A protein surface crowded with charges is a demanding partner, because a binder must compensate for the water it strips from each polar group. This site, on a bacterial HNH domain-containing protein, is largely helical and mixes arginines and carboxylates with aliphatic and aromatic side chains.

Target sequence: MAKRKKSLKTKLKIKAITLAKLRAKERDGYICQKCDKEVSGRNCHGSHVIPVSQDGRLACDVLNIKAMCTHCHMFWWHKDPLAAQPWFKSKFPERWKYLQKERINNLKKGAIQISFYEQILEELDT

Starting minibinder, 65 residues: SDEEIRAMRELVREYMRRTGMSKSAKLNLKKMPFASFKVLYKRVQRRLKDKSPEAQAAALAKMLQ

Predicted complex (target, then binder):
């Protein structure tokens, strides 16, 4: 039984998300945006505001990613979205407004093309 | 151009100083790698291209607070 290779589109998506998380952590100074602790290495998560499953284009948008320590990411953000989402809206009201507008606009678009990820990677690889 | 983007970062810094944004927001922008600021700028540019540089800087600062 042979394993299927990842498509080029999937490989580019993974690269784009990985680089976007790196750029978001750099922007956030490697400080957890919830608890304000300095975080490093595997303890620093690039945490999506709008889930990847809901919007694949925002999955690689740095404004949709925030640095979080493991505790806040796994045991607060994911466990209590009813508290966590309003917290994001309150702390980052302009980013929240941007994300809602982009999410709605993206609903009008068709399937994500390889060229989208290529352009995002060029943007992220400054 | 990169020079235009660097000028925009200085406008954002001035906006933060003038409006009294938190010390942590101002310090974070000062320490932010240029690559990270450039990515942020490009993400919002198409929404802000028709606005004055000052209005663009204000919008970027508010996203970073």
């Amino acid at each position: 039984m042979a394993k299927r290779k990842k498509s080029l589109k999937t490989k580019l998506k993974i690269k784009a998300i990985t680089l976007a998380k790196l750029r978001a952590k750099e922007r956030d100074g490697y400080i957890c945006q919830k608890c304000d602790k300095e975080v490093s290495g595997r303890n620093c998560h690039g945490s999506h505001v709008i889930p990847v499953s809901q919007d694949g284009r925002l999955a690689c948008d740095v404004l949709n990613i925030k640095a979080m320590c493991t505790h806040c990411h796994m045991f607060w953000w994911h466990k209590d979205p009813l508290a966590a989402q309003p917290w994001f809206k309150s702390k980052f009201p302009e980013r929240w407004k941007y994300l809602q507008k982009e999410r709605i606009n993206n609903l009008k678009k068709g399937a994500i093309q390889i060229s989208f990820y290529e352009q995002i990677l060029e943007e992220l690889d400054t | 151009s990169d020079e235009e983007i660097r000028a925009m970062r200085e406008l954002v810094r001035e906006y933060m100083r003038r409006t009294g944004m938190s010390k942590s927001a101002k310090l974070n922008l000062k320490k932010m790698p240029f690559a990270s600021f450039k990515v942020l700028y490009k993400r919002v540019q198409r929404r802000l291209k028709d606005k004055s540089p000052e209005a663009q800087a204000a919008a970027l600062a508010k996203m970073l607070q």

However plausible, all structures and binding effects described here are computed, not measured. Each mutant is made from and compared with the baseline, the best design so far. Edited residues always belong to the binder, and their contact partners to the target.

The first mutant combines p.Pro33Lys, p.Val39Gly and p.Arg43Leu. Loop residue Pro33 rests on target Glu26. In helix 3, Val39 lies against target Arg23, Val62 and Leu124, while Arg43 forms salt bridges with Asp61 and Glu123. Predicted binding is greatly reduced, and no reliable complex emerges. Losing nonpolar packing and charge pairing together is a likely cause.

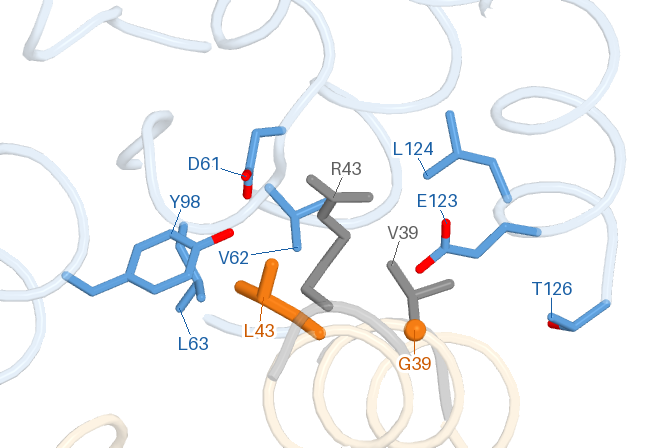
The p.Arg43Leu and p.Val39Gly edits on the baseline pose near target Asp61, Val62, Glu123 and Leu124, with old side chains gray, new ones orange and target residues blue. Throughout, dashed lines are the polar contacts of just the one model drawn; the text goes by what most predictions agree on, which may be fewer bonds.

In helix 3, p.Ser36His replaces a serine that hydrogen-bonds to target Glu26 and touches Arg27. The edit is predicted to be strongly deleterious. The binder has no dependable placement, perhaps because an imidazole ring needs more room than is available.

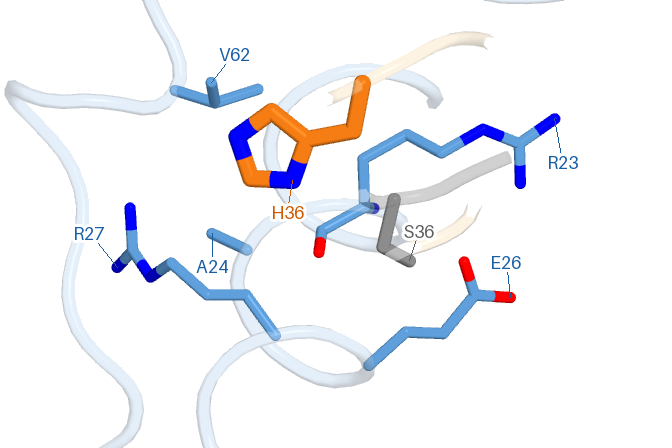
The p.Ser36His edit beside target Arg23, Glu26 and Arg27.

The next mutant carries p.Asn28Lys, p.Pro33Tyr and p.Arg47Tyr. Asn28, in helix 2, hydrogen-bonds to the backbone of target Arg27; Pro33 meets Glu26; and Arg47, in helix 3, lies on Tyr98 and pairs with Glu102, close to the like-charged Lys101. The predicted effect is strongly negative, leaving no convincing pose. A looser loop or the lost salt bridge could contribute.

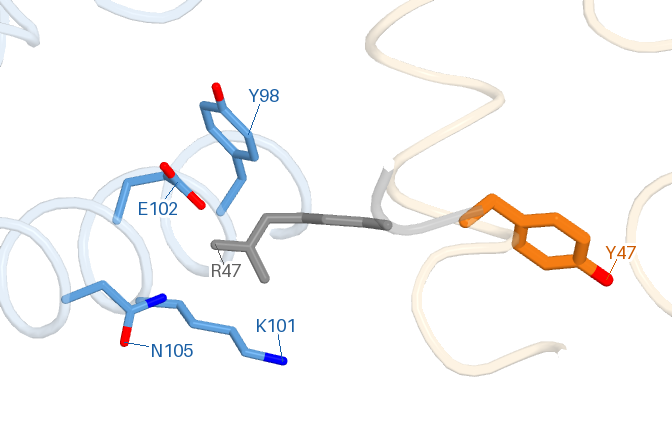
The p.Arg47Tyr edit on the baseline pose, near target Tyr98, Lys101 and Glu102.

Together, p.Lys26Leu, p.Asn28Val and p.Ser36Asp replace a helix 2 lysine without a steady partner and the residues that hydrogen-bond to target Arg27 and Glu26. This mutant is predicted to bind more weakly. It docks differently, with Val28 against target Glu94 and Lys97, and Asp36 touching Leu63 and pairing with Arg95. Repulsion between the aspartate and target Glu26 may disfavor the original arrangement.

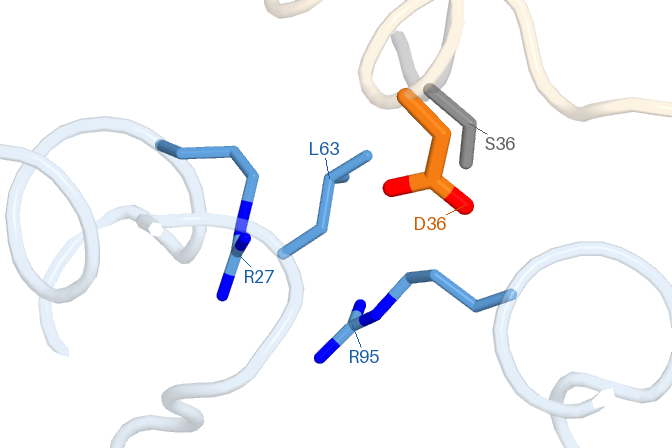
The p.Ser36Asp edit with target Arg27, Leu63 and Arg95, the old binder overlaid on the new pose.

With p.Arg43Lys, the side chain bridging target Asp61 and Glu123 keeps its charge. Predicted binding is essentially unchanged, and the baseline retains arginine. The lysine pairs with Asp61 alone and touches Val62 and Leu63. Binder Lys42 also leaves Glu123, but new contacts with target Arg23 and Arg27 may compensate.

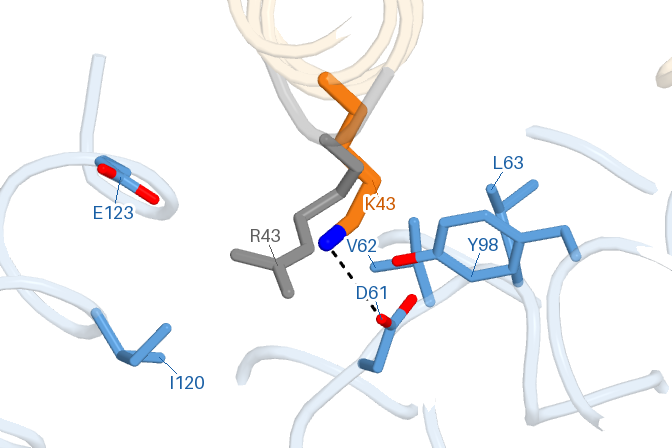
The p.Arg43Lys edit among target Asp61, Val62, Leu63 and Glu123.

The edit p.Ala35Phe enlarges a helix 3 residue that only grazes target Arg23 and Thr126. It is predicted to weaken binding sharply. No trustworthy pose remains, suggesting that a rigid nonpolar ring fits poorly among these polar groups.

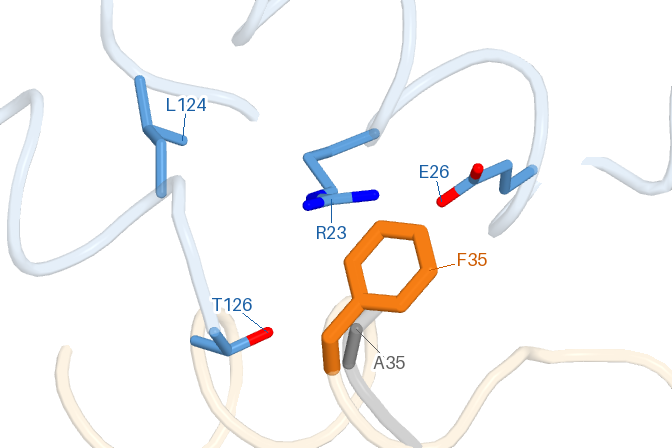
The p.Ala35Phe edit on the baseline pose, near target Arg23, Glu26 and Thr126.

Another mutant joins p.Asn28Pro, p.Ala35His and p.Arg47Phe, at positions facing, respectively, the target's Arg27 backbone, Arg23 and Thr126, and Tyr98 and Glu102. Predicted binding is severely reduced, and the docking is unresolved. Proline may distort helix 2, and phenylalanine cannot form a salt bridge, but the effects are inseparable here.

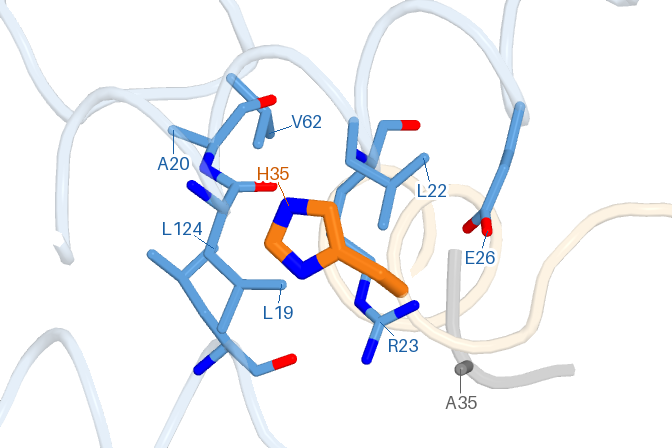
The p.Ala35His edit on the baseline pose, near target Leu19, Leu22 and Arg23.

The edit p.Ser36Ala removes the hydroxyl that hydrogen-bonds to target Glu26. The mutant is predicted to bind far more tightly and becomes the baseline. Ala36 nestles against target Glu26 and Arg27. Alanine favors helices and is cheap to dehydrate, so the serine's hydrogen bond may never have repaid the cost of burying it.

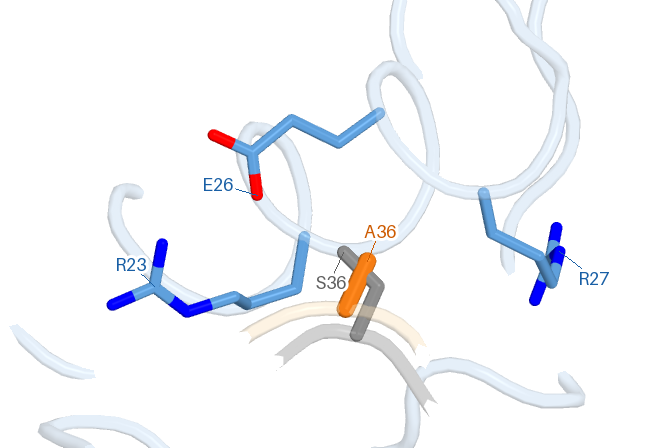
The p.Ser36Ala edit beside target Arg23, Glu26 and Arg27.

Next come p.Met32Ala, p.Lys38Arg and p.Met63Ala. Loop residue Met32 lies on target Arg27, Lys38 in helix 3 touches Thr126, and Met63 in helix 4 covers target Leu63, Glu94 and Arg95. The combination is predicted to be highly deleterious. No credible complex forms, plausibly because alanines cannot fill the space the methionines vacate.

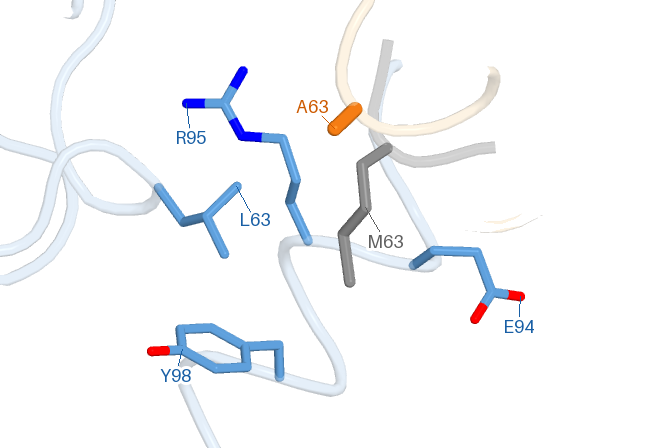
The p.Met63Ala edit on the baseline pose, near target Leu63, Glu94, Arg95 and Tyr98.

Alone, p.Ala35Lys lengthens the residue that brushes target Arg23 and Thr126. The predicted effect is negative. The lysine now packs against both, but its charge sits close to that of Arg23, and repulsion probably outweighs the added contact.

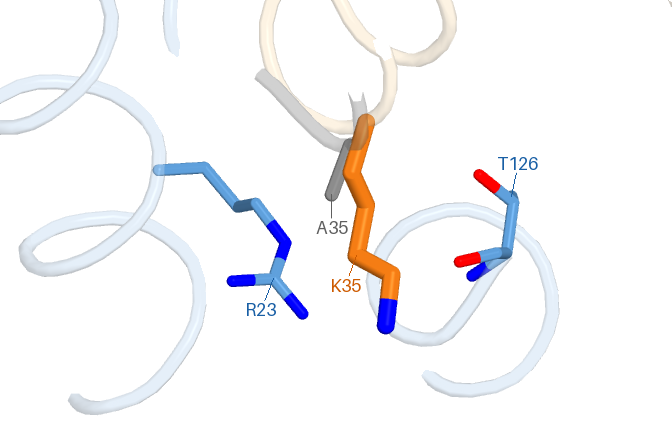
The p.Ala35Lys edit with target Arg23 and Thr126.

The following mutant brings p.Lys26Gln, p.Asn28Arg and p.Val44Ile. Of the old residues, only Asn28 steadily engages the target, through hydrogen bonds to the backbone of Arg27 and Gly29. Predicted binding is improved, and all three edits enter the baseline. Arg28 lies against target Asp28 and Ile44 reaches from helix 3 to Tyr98, while Gln26 stays free and Ala36 loses touch with Arg27. Longer reach toward an acid and an aromatic ring could explain the gain, though neither edit is isolated.

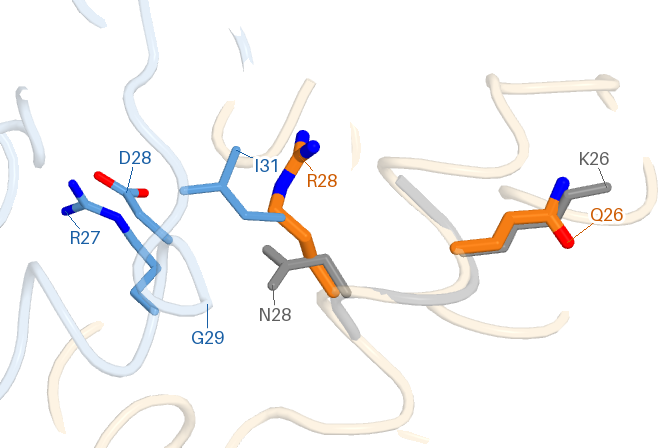
The p.Asn28Arg and p.Lys26Gln edits with target Arg27, Asp28, Gly29 and Ile31.

The edits p.Gly20Ser, p.Ala36Asp and p.Val39Tyr alter a loop glycine with no lasting contact, the alanine on target Glu26, and the valine against Arg23, Val62 and Leu124. They are predicted to weaken binding greatly. The binder finds no settled position; aspartate may repel Glu26, and tyrosine may overfill the valine's niche.

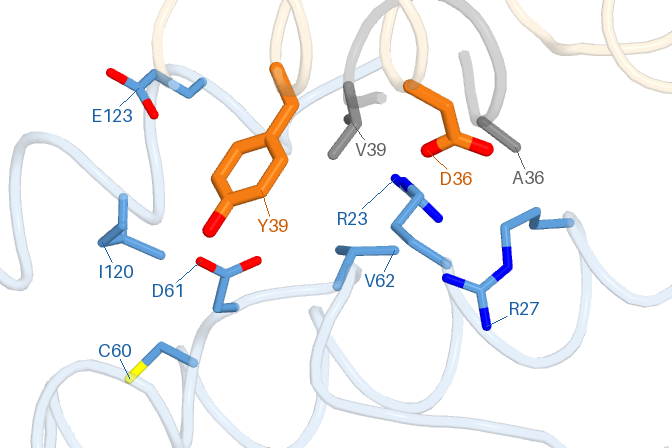
The p.Val39Tyr and p.Ala36Asp edits near target Arg23, Arg27, Val62 and Glu123.

With p.Ala36Arg, a positive side chain replaces the methyl resting on target Glu26. The predicted effect is strongly negative, and no reliable pose survives. Although the charges are complementary, size appears to matter more here.

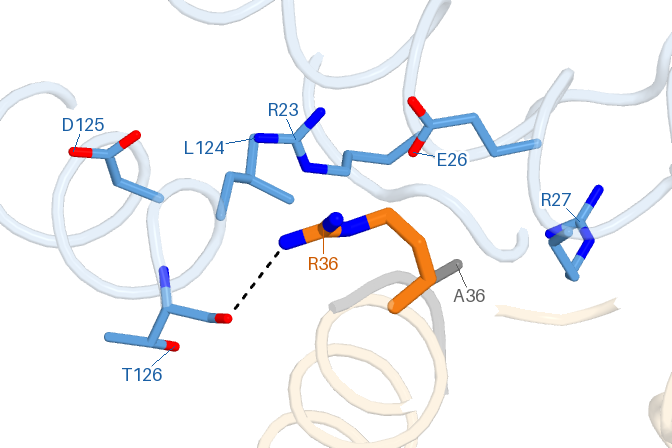
The p.Ala36Arg edit with target Arg23, Glu26, Arg27 and Asp125.

A further mutant combines p.Met8Leu in helix 1, p.Lys23Glu in helix 2 and p.Ala35Lys. The first two positions lack steady partners, while Ala35 skims target Arg23 and Thr126. The set is predicted to be beneficial and is carried forward. Lys35 again meets Thr126 and the like-charged Arg23, but now also pairs with Asp125. Elsewhere, binder Leu27 gains target Ile31, Arg28 hydrogen-bonds to Gln33, and Lys31 bonds to the Gly29 backbone. Leu8 and Glu23 of the binder make no stable contact. Since p.Ala35Lys alone is unfavorable on an earlier baseline, its companions or the intervening edits may adjust how the binder sits.

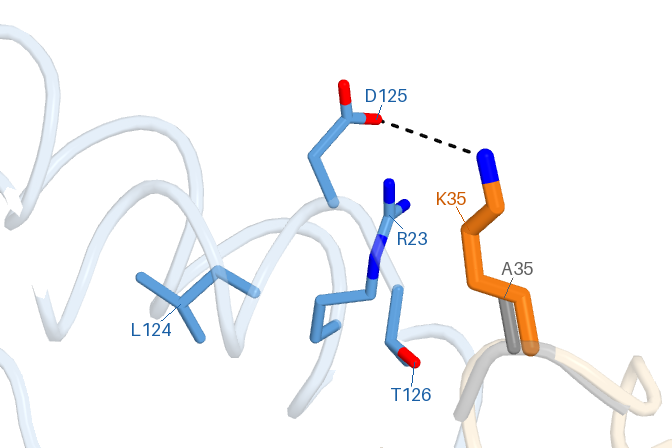
The p.Ala35Lys edit with target Arg23, Leu124, Asp125 and Thr126.

In the loop, p.Met32Leu puts a branched side chain in place of the methionine on target Arg27. This mutant is predicted to bind much more weakly. Leucine keeps that contact, and helices 3 and 4 gain others, but binder Leu27 and Arg28 lose target Ile31, Asp28 and Gln33. Branching may shift the loop enough to disengage that part of helix 2.

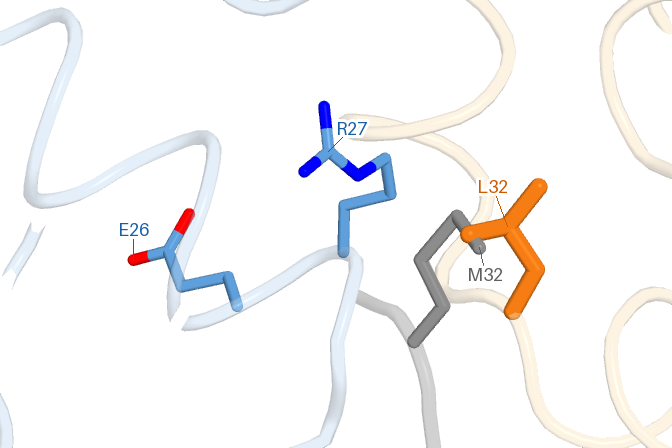
The p.Met32Leu edit beside target Glu26 and Arg27.

The edits p.Leu27Val, p.Arg28Val and p.Val39Ile change the leucine on target Ile31, the arginine on Asp28 and Gln33, and the valine against Arg23, Val62 and Leu124. Predicted binding is greatly reduced. Ile39 keeps its partners and adds Thr126, but Val27 loses contact, Val28 merely brushes target Arg27, and binder Lys31 leaves Gly29 and Glu38. The damage probably lies in helix 2, where valines offer short reach and poor helix propensity.

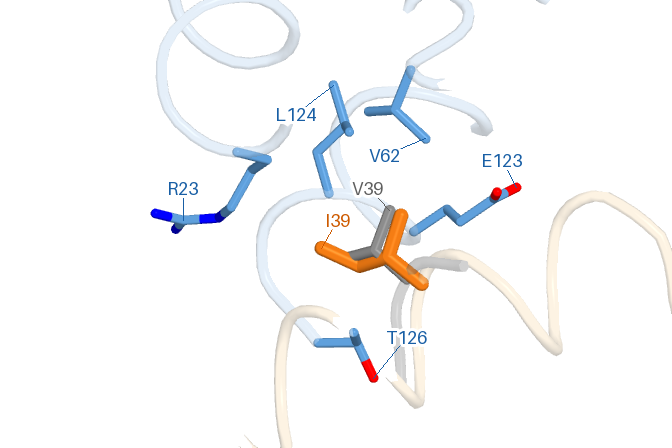
The p.Val39Ile edit among target Arg23, Val62, Leu124 and Thr126.

Along helix 3, p.Lys35Asp, p.Ala36Asp and p.Val39Leu replace the lysine paired with target Asp125, the alanine on Glu26 and the valine beside Val62 and Leu124. The mutant is predicted to bind far more weakly, with no well-defined complex. Setting new carboxylates opposite the target's own is a likely reason.

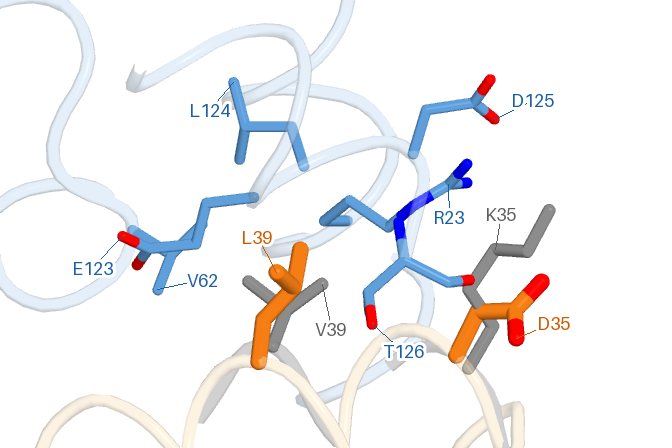
The p.Lys35Asp and p.Val39Leu edits on the baseline pose, near target Arg23, Val62, Leu124 and Asp125.

The edit p.Arg28Tyr exchanges the arginine that touches target Asp28 and hydrogen-bonds to Gln33. It is predicted to be deleterious. The tyrosine settles on target Ile31, which binder Leu27 relinquishes, and Lys31 loses its hold on Gly29. The ring seems to take over a neighbor's packing while sacrificing polar contacts.

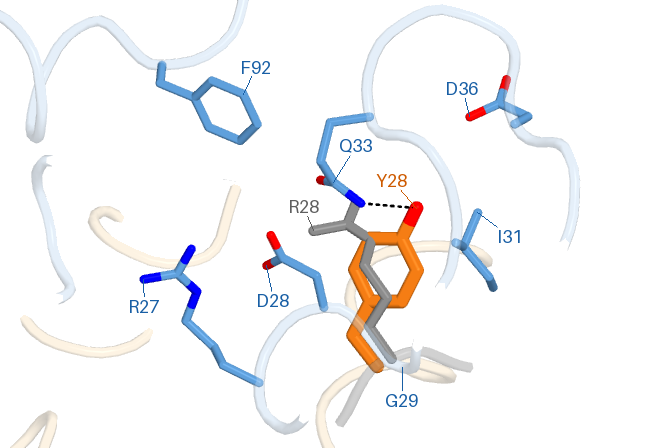
The p.Arg28Tyr edit near target Asp28, Gly29, Ile31 and Gln33.

The best design overall carries p.Met8Leu, p.Lys23Glu, p.Lys26Gln, p.Asn28Arg, p.Ala35Lys, p.Ser36Ala and p.Val44Ile. Its interface is modelled with confidence, and it is predicted to bind far more tightly than the starting design.

Final sequence: SDEEIRALRELVREYMRRTGMSESAQLRLKKMPFKAFKVLYKRIQRRLKDKSPEAQAAALAKMLQ

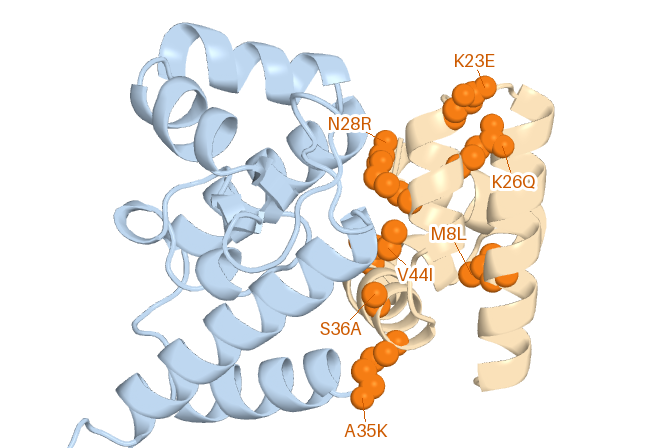
The final complex, with the target pale blue, the binder pale orange and side chains that differ from the start as orange spheres.

The predictions favor a binder whose helix 3 approaches closely with compact nonpolar side chains: above all Ala36 against target Glu26, and probably Val39 against Arg23, Val62 and Leu124. Binder Leu40 and Ile44 extend this packing to target Leu63 and Tyr98. Around them, positive side chains meet the target's acids, Arg43 with Asp61 and Glu123, and Arg47 with Glu102. Lysine serves about equally at position 43, whereas its value at 35 seems to depend on reaching target Asp125.

On the flanks, the favored design keeps flexible Met32 on target Arg27 and Met63 on Glu94 and Arg95, while the long side chains of binder Leu27, Arg28 and Lys31 reach the target stretch from Asp28 to Glu38. The predictions argue against bulk at binder position 36, rings at 28 or 35, and leucine at 32. Less certainly, because those edits come in combinations, they also disfavor acids at 35 or 36 and shortened side chains at 27 and 28.